Side-chain substitutions in a minibinder against a bacterial HTH domain protein

The site on this bacterial DNA binding HTH domain-containing protein is chemically mixed. Its helices display aromatic and aliphatic side chains among arginines and glutamates, so a binder must cover nonpolar surface while accommodating charges of both signs. The starting design is a three-helix minibinder of 74 residues.

Target sequence: MDIQKPTFTHIISKVSRSSSPGLPELRSVRNRYLAEVERFYLTELMKCTSGNVTSACKISGVSRSRLYALLHKHEISRHM

Starting binder sequence: QNQQEEEEEIIFEAILEFAKKILEEIKKNPKNKEKILAAFGKLLQKLYQWQDGKISIEDVIKEMEEAKEILEEN

Computed backbone of the complex, before any changes:
């Protein structure tokens, strides 16, 4: 019991047993969640760095070009 | 036939759902905000690498578990 608490791996194996939507529906739901996580993360990242892109890249490890693309995608201002 | 791909999409979604819950903790307890943001940046990089076919879903799960441990050290 204490050796292994309910882990993410255990949860994943249970999910694979359920009858699920087809692959396009799964990808649609996944993309929506990814967009939500990206937007929340970028908002907090830019607040933390006061809009400094160099600092944001350093903290996140995300490339500069990807960071700009993400900020544009989510309409997040870097002028904070 | 696409069972493996469907399982990986479900795993990816579960990782994102977990990530969302952890990010909400930043609002509650911001004292480790930069450390949390750094851990999530690493997780996002792994998610993108998986989408690009460069790493396995197991590498992403490992990174998610590491991010979880950092946040539990609050």
């Amino acid at each position: 019991m204490d050796i292994q608490k309910p882990t993410f791996t255990h949860i994943i194996s249970k999910v694979s047993r359920s009858s699920s939507p087809g692959l396009p529906e799964l990808r649609s739901v996944r993309n929506r969640y990814l967009a939500e996580v990206e937007r929340f993360y970028l908002t907090e990242l830019m607040k933390c760095t006061s809009g400094n892109v160099t600092s944001a890249c350093k903290i996140s490890g995300v490339s500069r070009s990807r960071l700009y693309a993400l900020l544009h995608k989510h309409e997040i201002s870097r002028h904070m | 036939q696409n069972q493996q791909e469907e399982e990986e999409e479900i795993i990816f979604e579960a990782i994102l759902e977990f990530a969302k819950k952890i990010l909400e903790e930043i609002k509650k307890n911001p004292k480790n905000k930069e450390k949390i943001l750094a851990a999530f940046g690493k997780l996002l990089q792994k998610l993108y690498q998986w989408q690009d076919g460069k790493i396995s879903i197991e590498d992403v799960i490992k990174e998610m578990e590491e991010a979880k441990e950092i946040l539990e050290e609050n």

All structures and binding outcomes here are predictions, with no experimental measurements behind them. Each step applies substitutions to the parent sequence, meaning the best binder so far, and is judged against it.

Step 1. Predicted affinity after E7L+I10S+K20N stands below that of the parent sequence. All three positions lie in binder helix 1. Serine at position 10 loses the isoleucine's packing against target V15 and L26, and asparagine at 20 loses the salt bridge to target E36. Position 7 has no stable contact in either form, and the pose shifts. Uncovering a nonpolar patch is a plausible cost, although it is not tested alone.

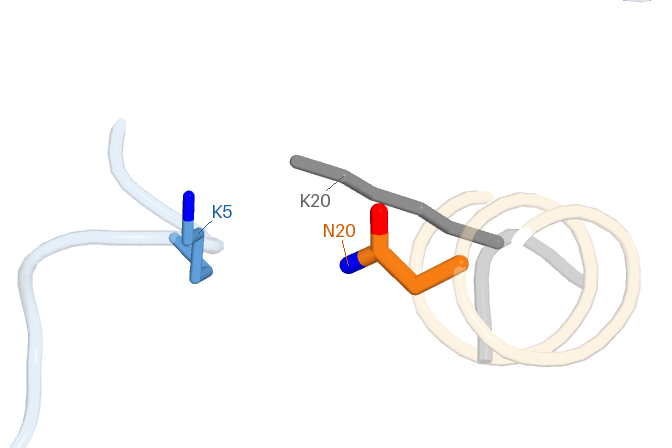
K20N is shown with target K5, the old binder overlaid on the new pose, with the old side chain gray, the new one orange and the target blue. Each close-up shows one of several predicted models, with close polar atoms joined by dashes; the description keeps to bonds found in a majority of the models.

Step 2. With E13K+L23K+Y48D, the binder appears in the model to bind about as tightly, and the parent sequence is retained. Binder K13 rests against target Y33, while K23 leaves target F40 and Y41 for E44, near the like charge of target K47. In helix 2, D48 exchanges a hydrogen bond to target E38 for a salt bridge to target R66, but sits close to the E38 carboxylate. The gains and penalties may cancel in the shifted pose.

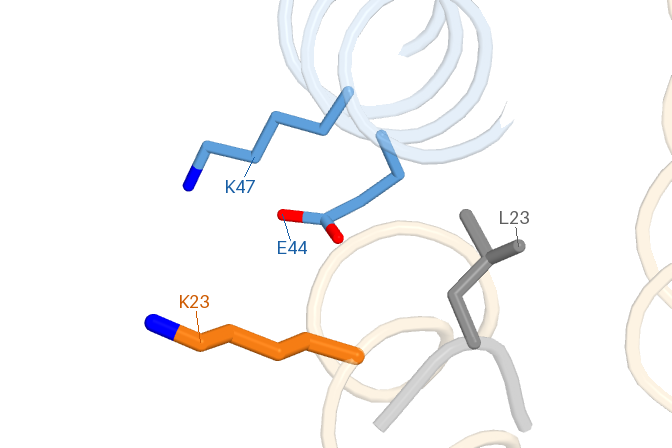
L23K is shown with target E44 and K47, the old binder overlaid on the new pose.

Step 3. With E13D+I15F+A38L in place, predicted binding falls. Phenylalanine at binder position 15 does not keep the isoleucine's contact with target F8, and the shorter acid at 13 loses an already marginal contact. Binder L38 meets target I59 as alanine did. The pose shifts and the salt bridge from binder E9 to target R27 opens, possibly because the ring at 15 fits poorly.

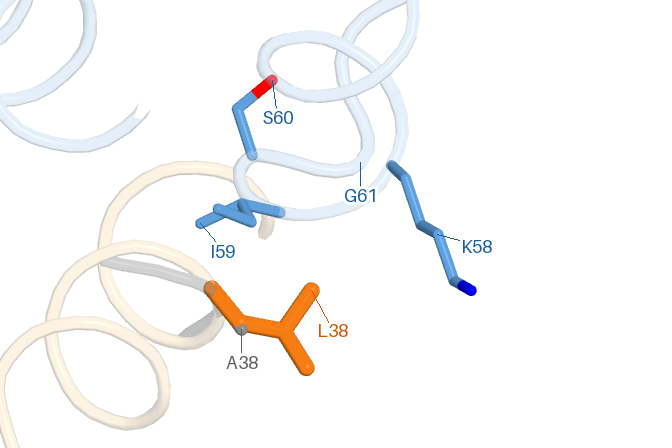
A38L is shown with target K58, I59, S60 and G61.

Step 4. Per the model, binding after E13A+L16P+A38T moves downward relative to the parent sequence. Binder L16 lies against target Y33 and L34, whereas proline keeps only Y33. Proline also lacks the amide hydrogen needed in mid-helix, so it probably destabilizes helix 1. The more polar T38 only grazes target I59, and position 13 remains peripheral.

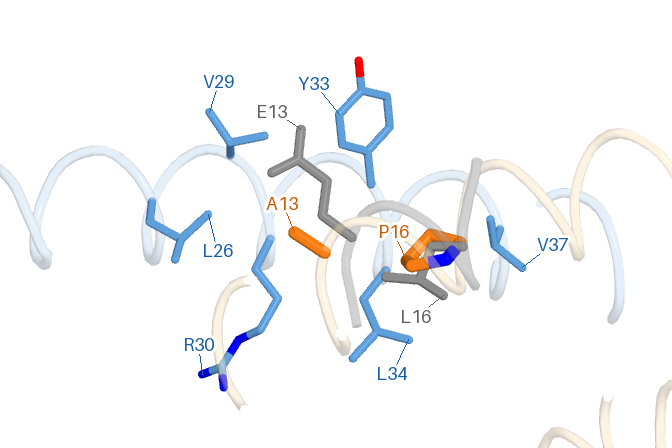
L16P+E13A is shown with target V29, R30, Y33, L34 and V37.

Step 5. The binder is changed by K20L+E24W+Y48T. What follows for predicted binding is essentially no net effect, so the parent sequence stays. Neither L20 nor W24 on the binder finds a lasting partner, and the salt bridge to target E36 disappears. The short T48 only brushes target E38 and R66, both of which tyrosine engaged. These losses do not explain the level outcome, and the binder adopts a different pose.

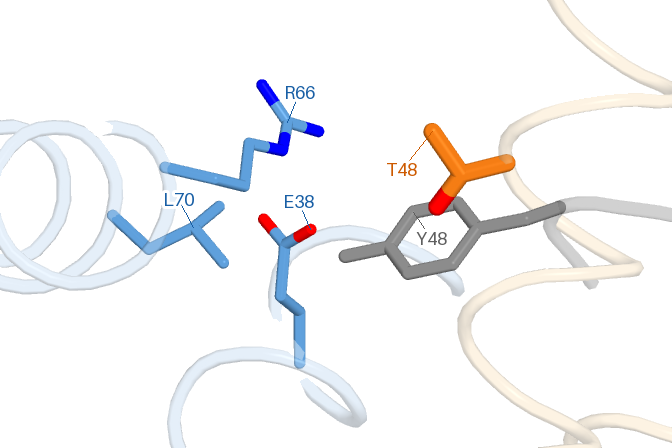
Y48T is shown with target E38, R66 and L70.

Step 6. Computed affinity after A19F+Q45N stands above that of the parent sequence. Alanine at position 19 of helix 1 scarcely reaches target V37, while phenylalanine packs against it. In helix 2, N45 preserves the hydrogen bond to the backbone of target G61 but gives up the glutamine's packing there. Better burial of the valine is a reasonable explanation, though the two substitutions are not separated. Both are carried forward.

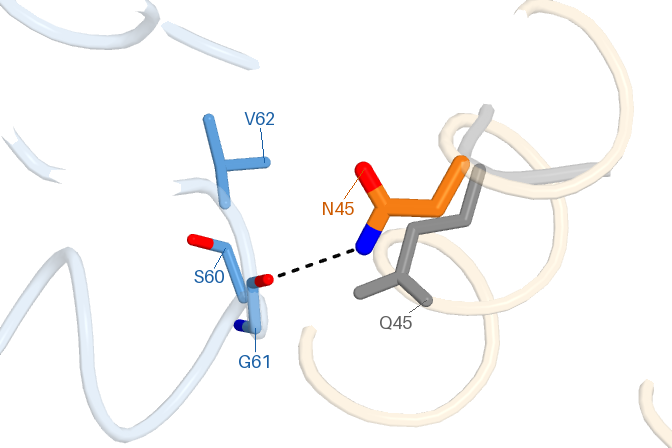
Q45N is shown with target S60, G61 and V62.

Step 7. With K20F+Q51Y, the binder is predicted to bind the target less tightly. Binder K20 now lies against target F40, and phenylalanine keeps that contact. In helix 2, Y51 turns a glancing approach into packing and a hydrogen bond with target R30, and binder E5 gains a salt bridge to target R27. These apparently favorable contacts leave the decline unexplained.

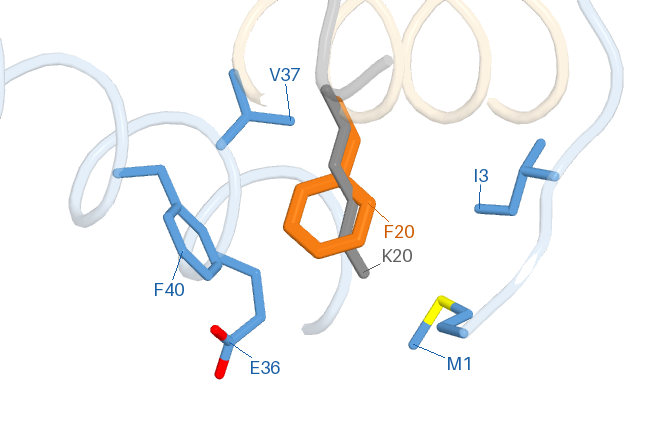
K20F is shown with target E36, V37 and F40.

Step 8. With F12W+L16P+I22V in place, modelled binding falls. Tryptophan extends the reach of binder position 12 from target R30 to Y33 and L34, while proline at 16 again loses target L34. Position 22 has no persistent contact before or after. The pose shifts, separating binder E9 from target R27. Any benefit from the larger ring may be outweighed by a proline within helix 1.

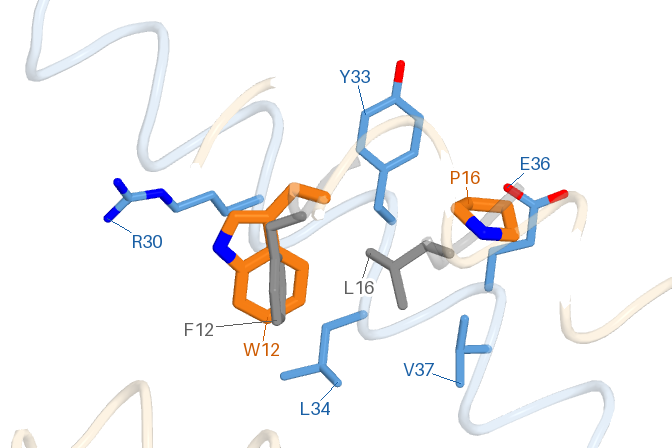
L16P+F12W is shown with target R30, Y33, L34, E36 and V37.

Step 9. Per the model, L16I+F18Y+W50S moves binding downward. Binder I16 keeps the leucine's partners, target Y33, L34 and V37. Tyrosine at 18 loses the packing against target P6, and serine at 50 gives up a faint contact with target R30. With so little change at the interface, the cost may lie partly within the binder, where a β-branched residue suits a helix less well and a large ring is removed.

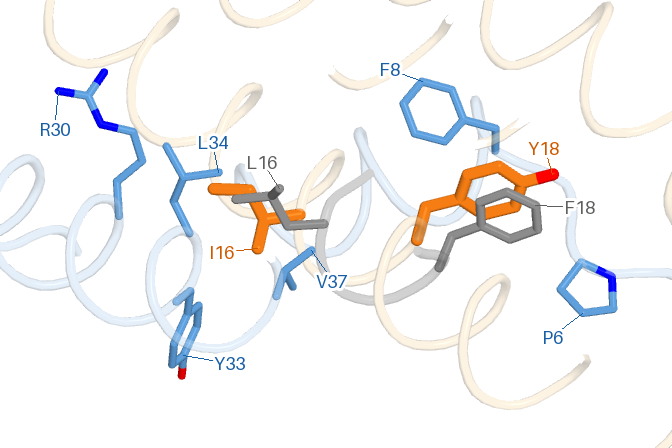
L16I+F18Y is shown with target P6, F8, Y33, L34 and V37.

Step 10. The binder is changed by F12W+L23K+A38I. What follows is a predicted enhancement of binding. The indole of binder W12 spans target R30, Y33 and L34, this time with binder L16 intact. Binder K23 again moves to target E44, near K47, and I38 keeps the contact with target I59. In the shifted pose, binder E8 forms a salt bridge with target R30 and binder E13 a hydrogen bond with target Y33. Broader aromatic coverage may contribute, but the gain belongs to the set, which enters the parent sequence.

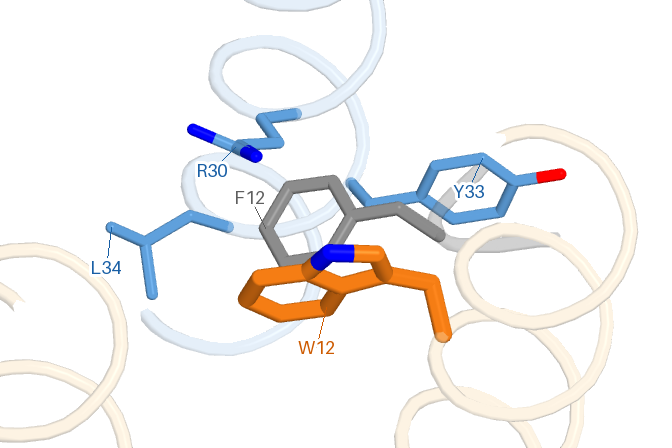
F12W is shown with target R30, Y33 and L34.

Step 11. Expected affinity after E6L+F19L+G41H stands far below that of the parent sequence. Binder F19 now covers target V37 and Y41, and leucine trades the latter for target F40. In helix 2, histidine at 41 loses the glycine's backbone hydrogen bond to target Y41, although it touches that residue and bonds to the backbone of target S60. Binder L6 finds no partner. A bulky side chain at 41 and a smaller one at 19 may together spoil the fit around the tyrosine.

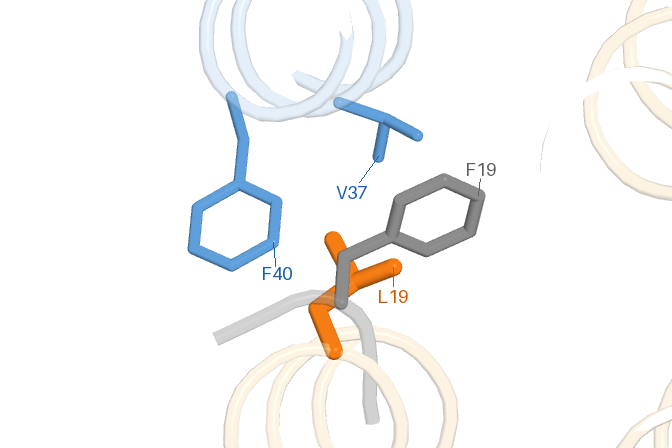
F19L is shown with target V37 and F40, the old binder overlaid on the new pose.

Step 12. With E13D+F19H+L37F, the binder appears in the model to bind far less tightly. Aspartate at 13 loses both the hydrogen bond and the packing with target Y33. The more polar H19 keeps target V37 but exchanges Y41 for F40, while binder F37 retains all of the leucine's partners. The pose shifts and binder L16 leaves target E36 and V37. A poorer hold on the two target tyrosines is a likely contributor.

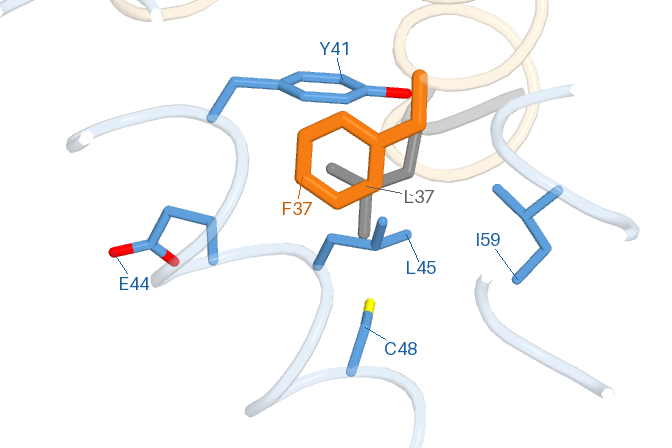
L37F is shown with target Y41, E44, L45, C48 and I59.

Step 13. With Q3P+E8Y+E66R in place, predicted binding rises. Tyrosine at position 8 of helix 1 gives up the salt bridge to target R30, but still packs against L26 and R30 and adds V29. Binder P3, near the N-terminus where proline is usually tolerated, and binder R66 in helix 3 make no stable target contact. Binder Q51 moves its hydrogen bond from target N31 to R30. The patch may suit a ring better than a carboxylate, though indirect effects of the other substitutions remain possible. All three are carried forward.

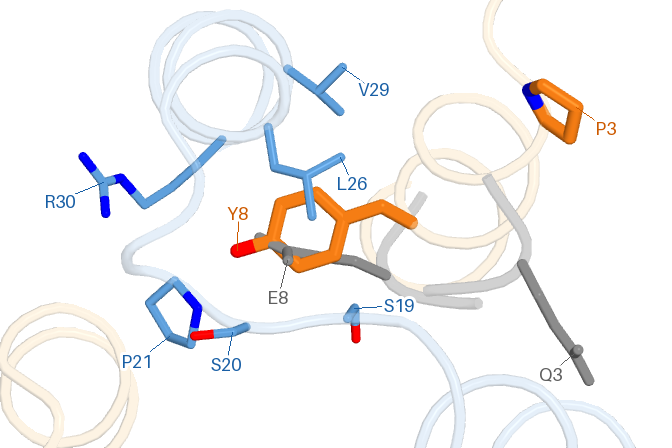
E8Y+Q3P is shown with target P21, L26, V29 and R30, the old binder overlaid on the new pose.

Step 14. Per the model, binding after L44T+Y48R+E65D moves sharply downward. In helix 2, the smaller, polar T44 no longer reaches target Y41. Arginine at 48 forms a salt bridge with target E38, but loses the tyrosine's packing against L34 and R66 and brings a positive charge close to target R66. Position 65 stays out of contact. Lost nonpolar packing and charge repulsion could both contribute.

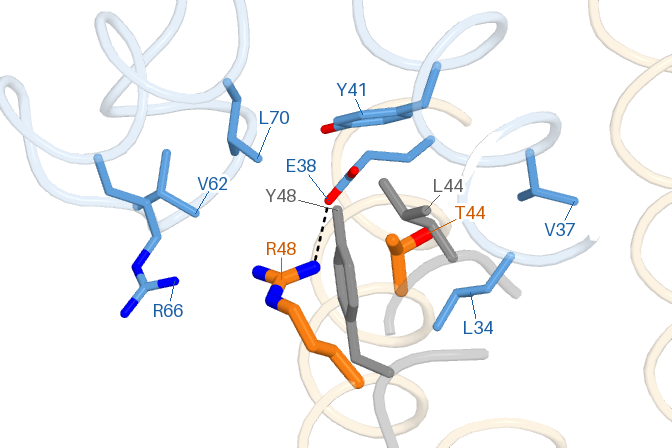
Y48R+L44T is shown with target L34, E38, Y41 and R66.

Step 15. The binder is changed by K20E+Y48D+E65A. What follows for computed binding is impairment. Binder position 20 leaves target F40 for a hydrogen bond with target Y33. Binder D48 pairs with target R66 but loses the contacts with L34 and E38, and A65 makes none. Because the pose is different, and Y48D accompanies a level result in step 2, the loss cannot be assigned to that substitution alone.

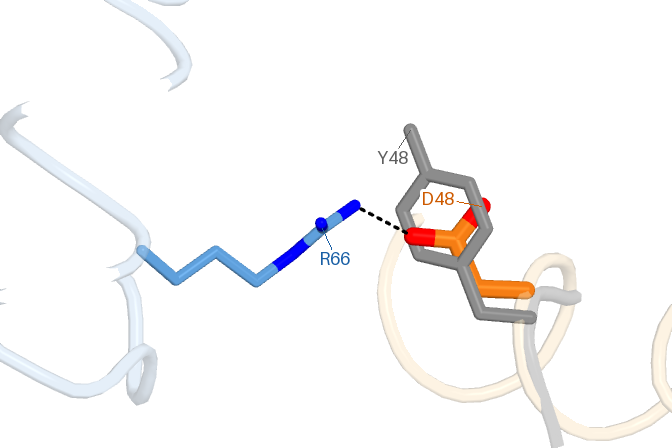
Y48D is shown with target R66, the old binder overlaid on the new pose.

Step 16. Predicted affinity after Y8K+W12F+F19I stands far below that of the parent sequence. Each substitution removes or shrinks a ring on helix 1. Binder K8 loses target L26, V29 and R30, binder F12 keeps only target R30, and binder I19 keeps target V37 without Y41. The pose shifts and binder E9 loses its salt bridge to target R32. The result suggests that these rings matter as a group, without ranking them.

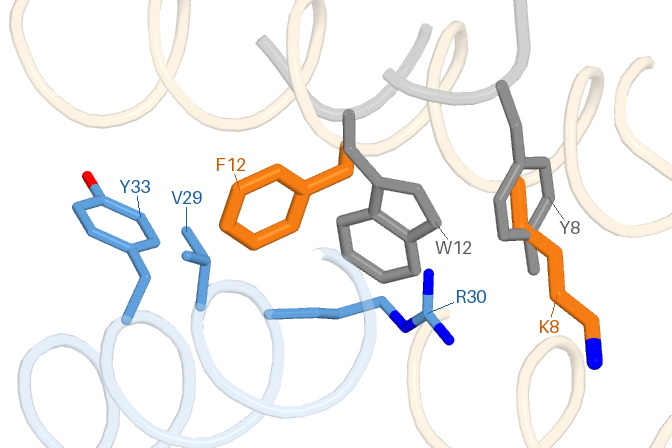
W12F+Y8K is shown with target V29, R30 and Y33, the old binder overlaid on the new pose.

The best design overall comes from step 13 and carries Q3P+E8Y+F12W+A19F+L23K+A38I+Q45N+E66R. It is predicted to bind far better than the starting design, and its interface is modelled with confidence.

Final binder sequence: QNPQEEEYEIIWEAILEFFKKIKEEIKKNPKNKEKILIAFGKLLNKLYQWQDGKISIEDVIKEMERAKEILEEN

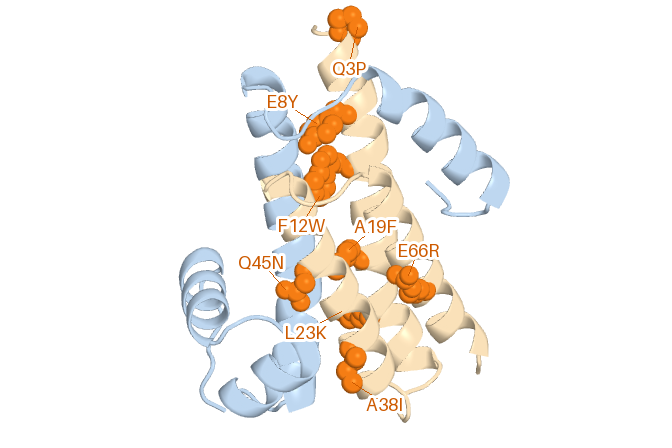
The final complex is shown with the target pale blue, the binder pale orange and the side chains that differ from the start as orange spheres.

The predictions favor a row of large, mostly aromatic side chains along binder helix 1. Binder Y8 covers target L26, V29 and R30, W12 covers target R30, Y33 and L34, L16 lies against target Y33 and V37, and F19 bridges target V37 and Y41. Helix 2 surrounds target Y41 with the nonpolar L37, F40 and L44, while glycine at binder position 41 appears to leave room for a backbone hydrogen bond. Binder I38 adds aliphatic contact with target I59. Polar contacts flank this surface: binder E9 pairs with target R32, E13 with target Y33, Y48 with target E38, and N45 with the target backbone.

The predictions disfavor designs with proline in the middle of helix 1, smaller or more polar residues at binder positions 19 and 44, or bulk at 41. A charge at binder position 48, between target E38 and R66, never accompanies a predicted gain, nor does a hydrophobic replacement at 20. Since every step combines substitutions, these preferences are inferences. Taken together, they favor intact binder helices that cover the target's nonpolar surface and fit closely around its Y33 and Y41.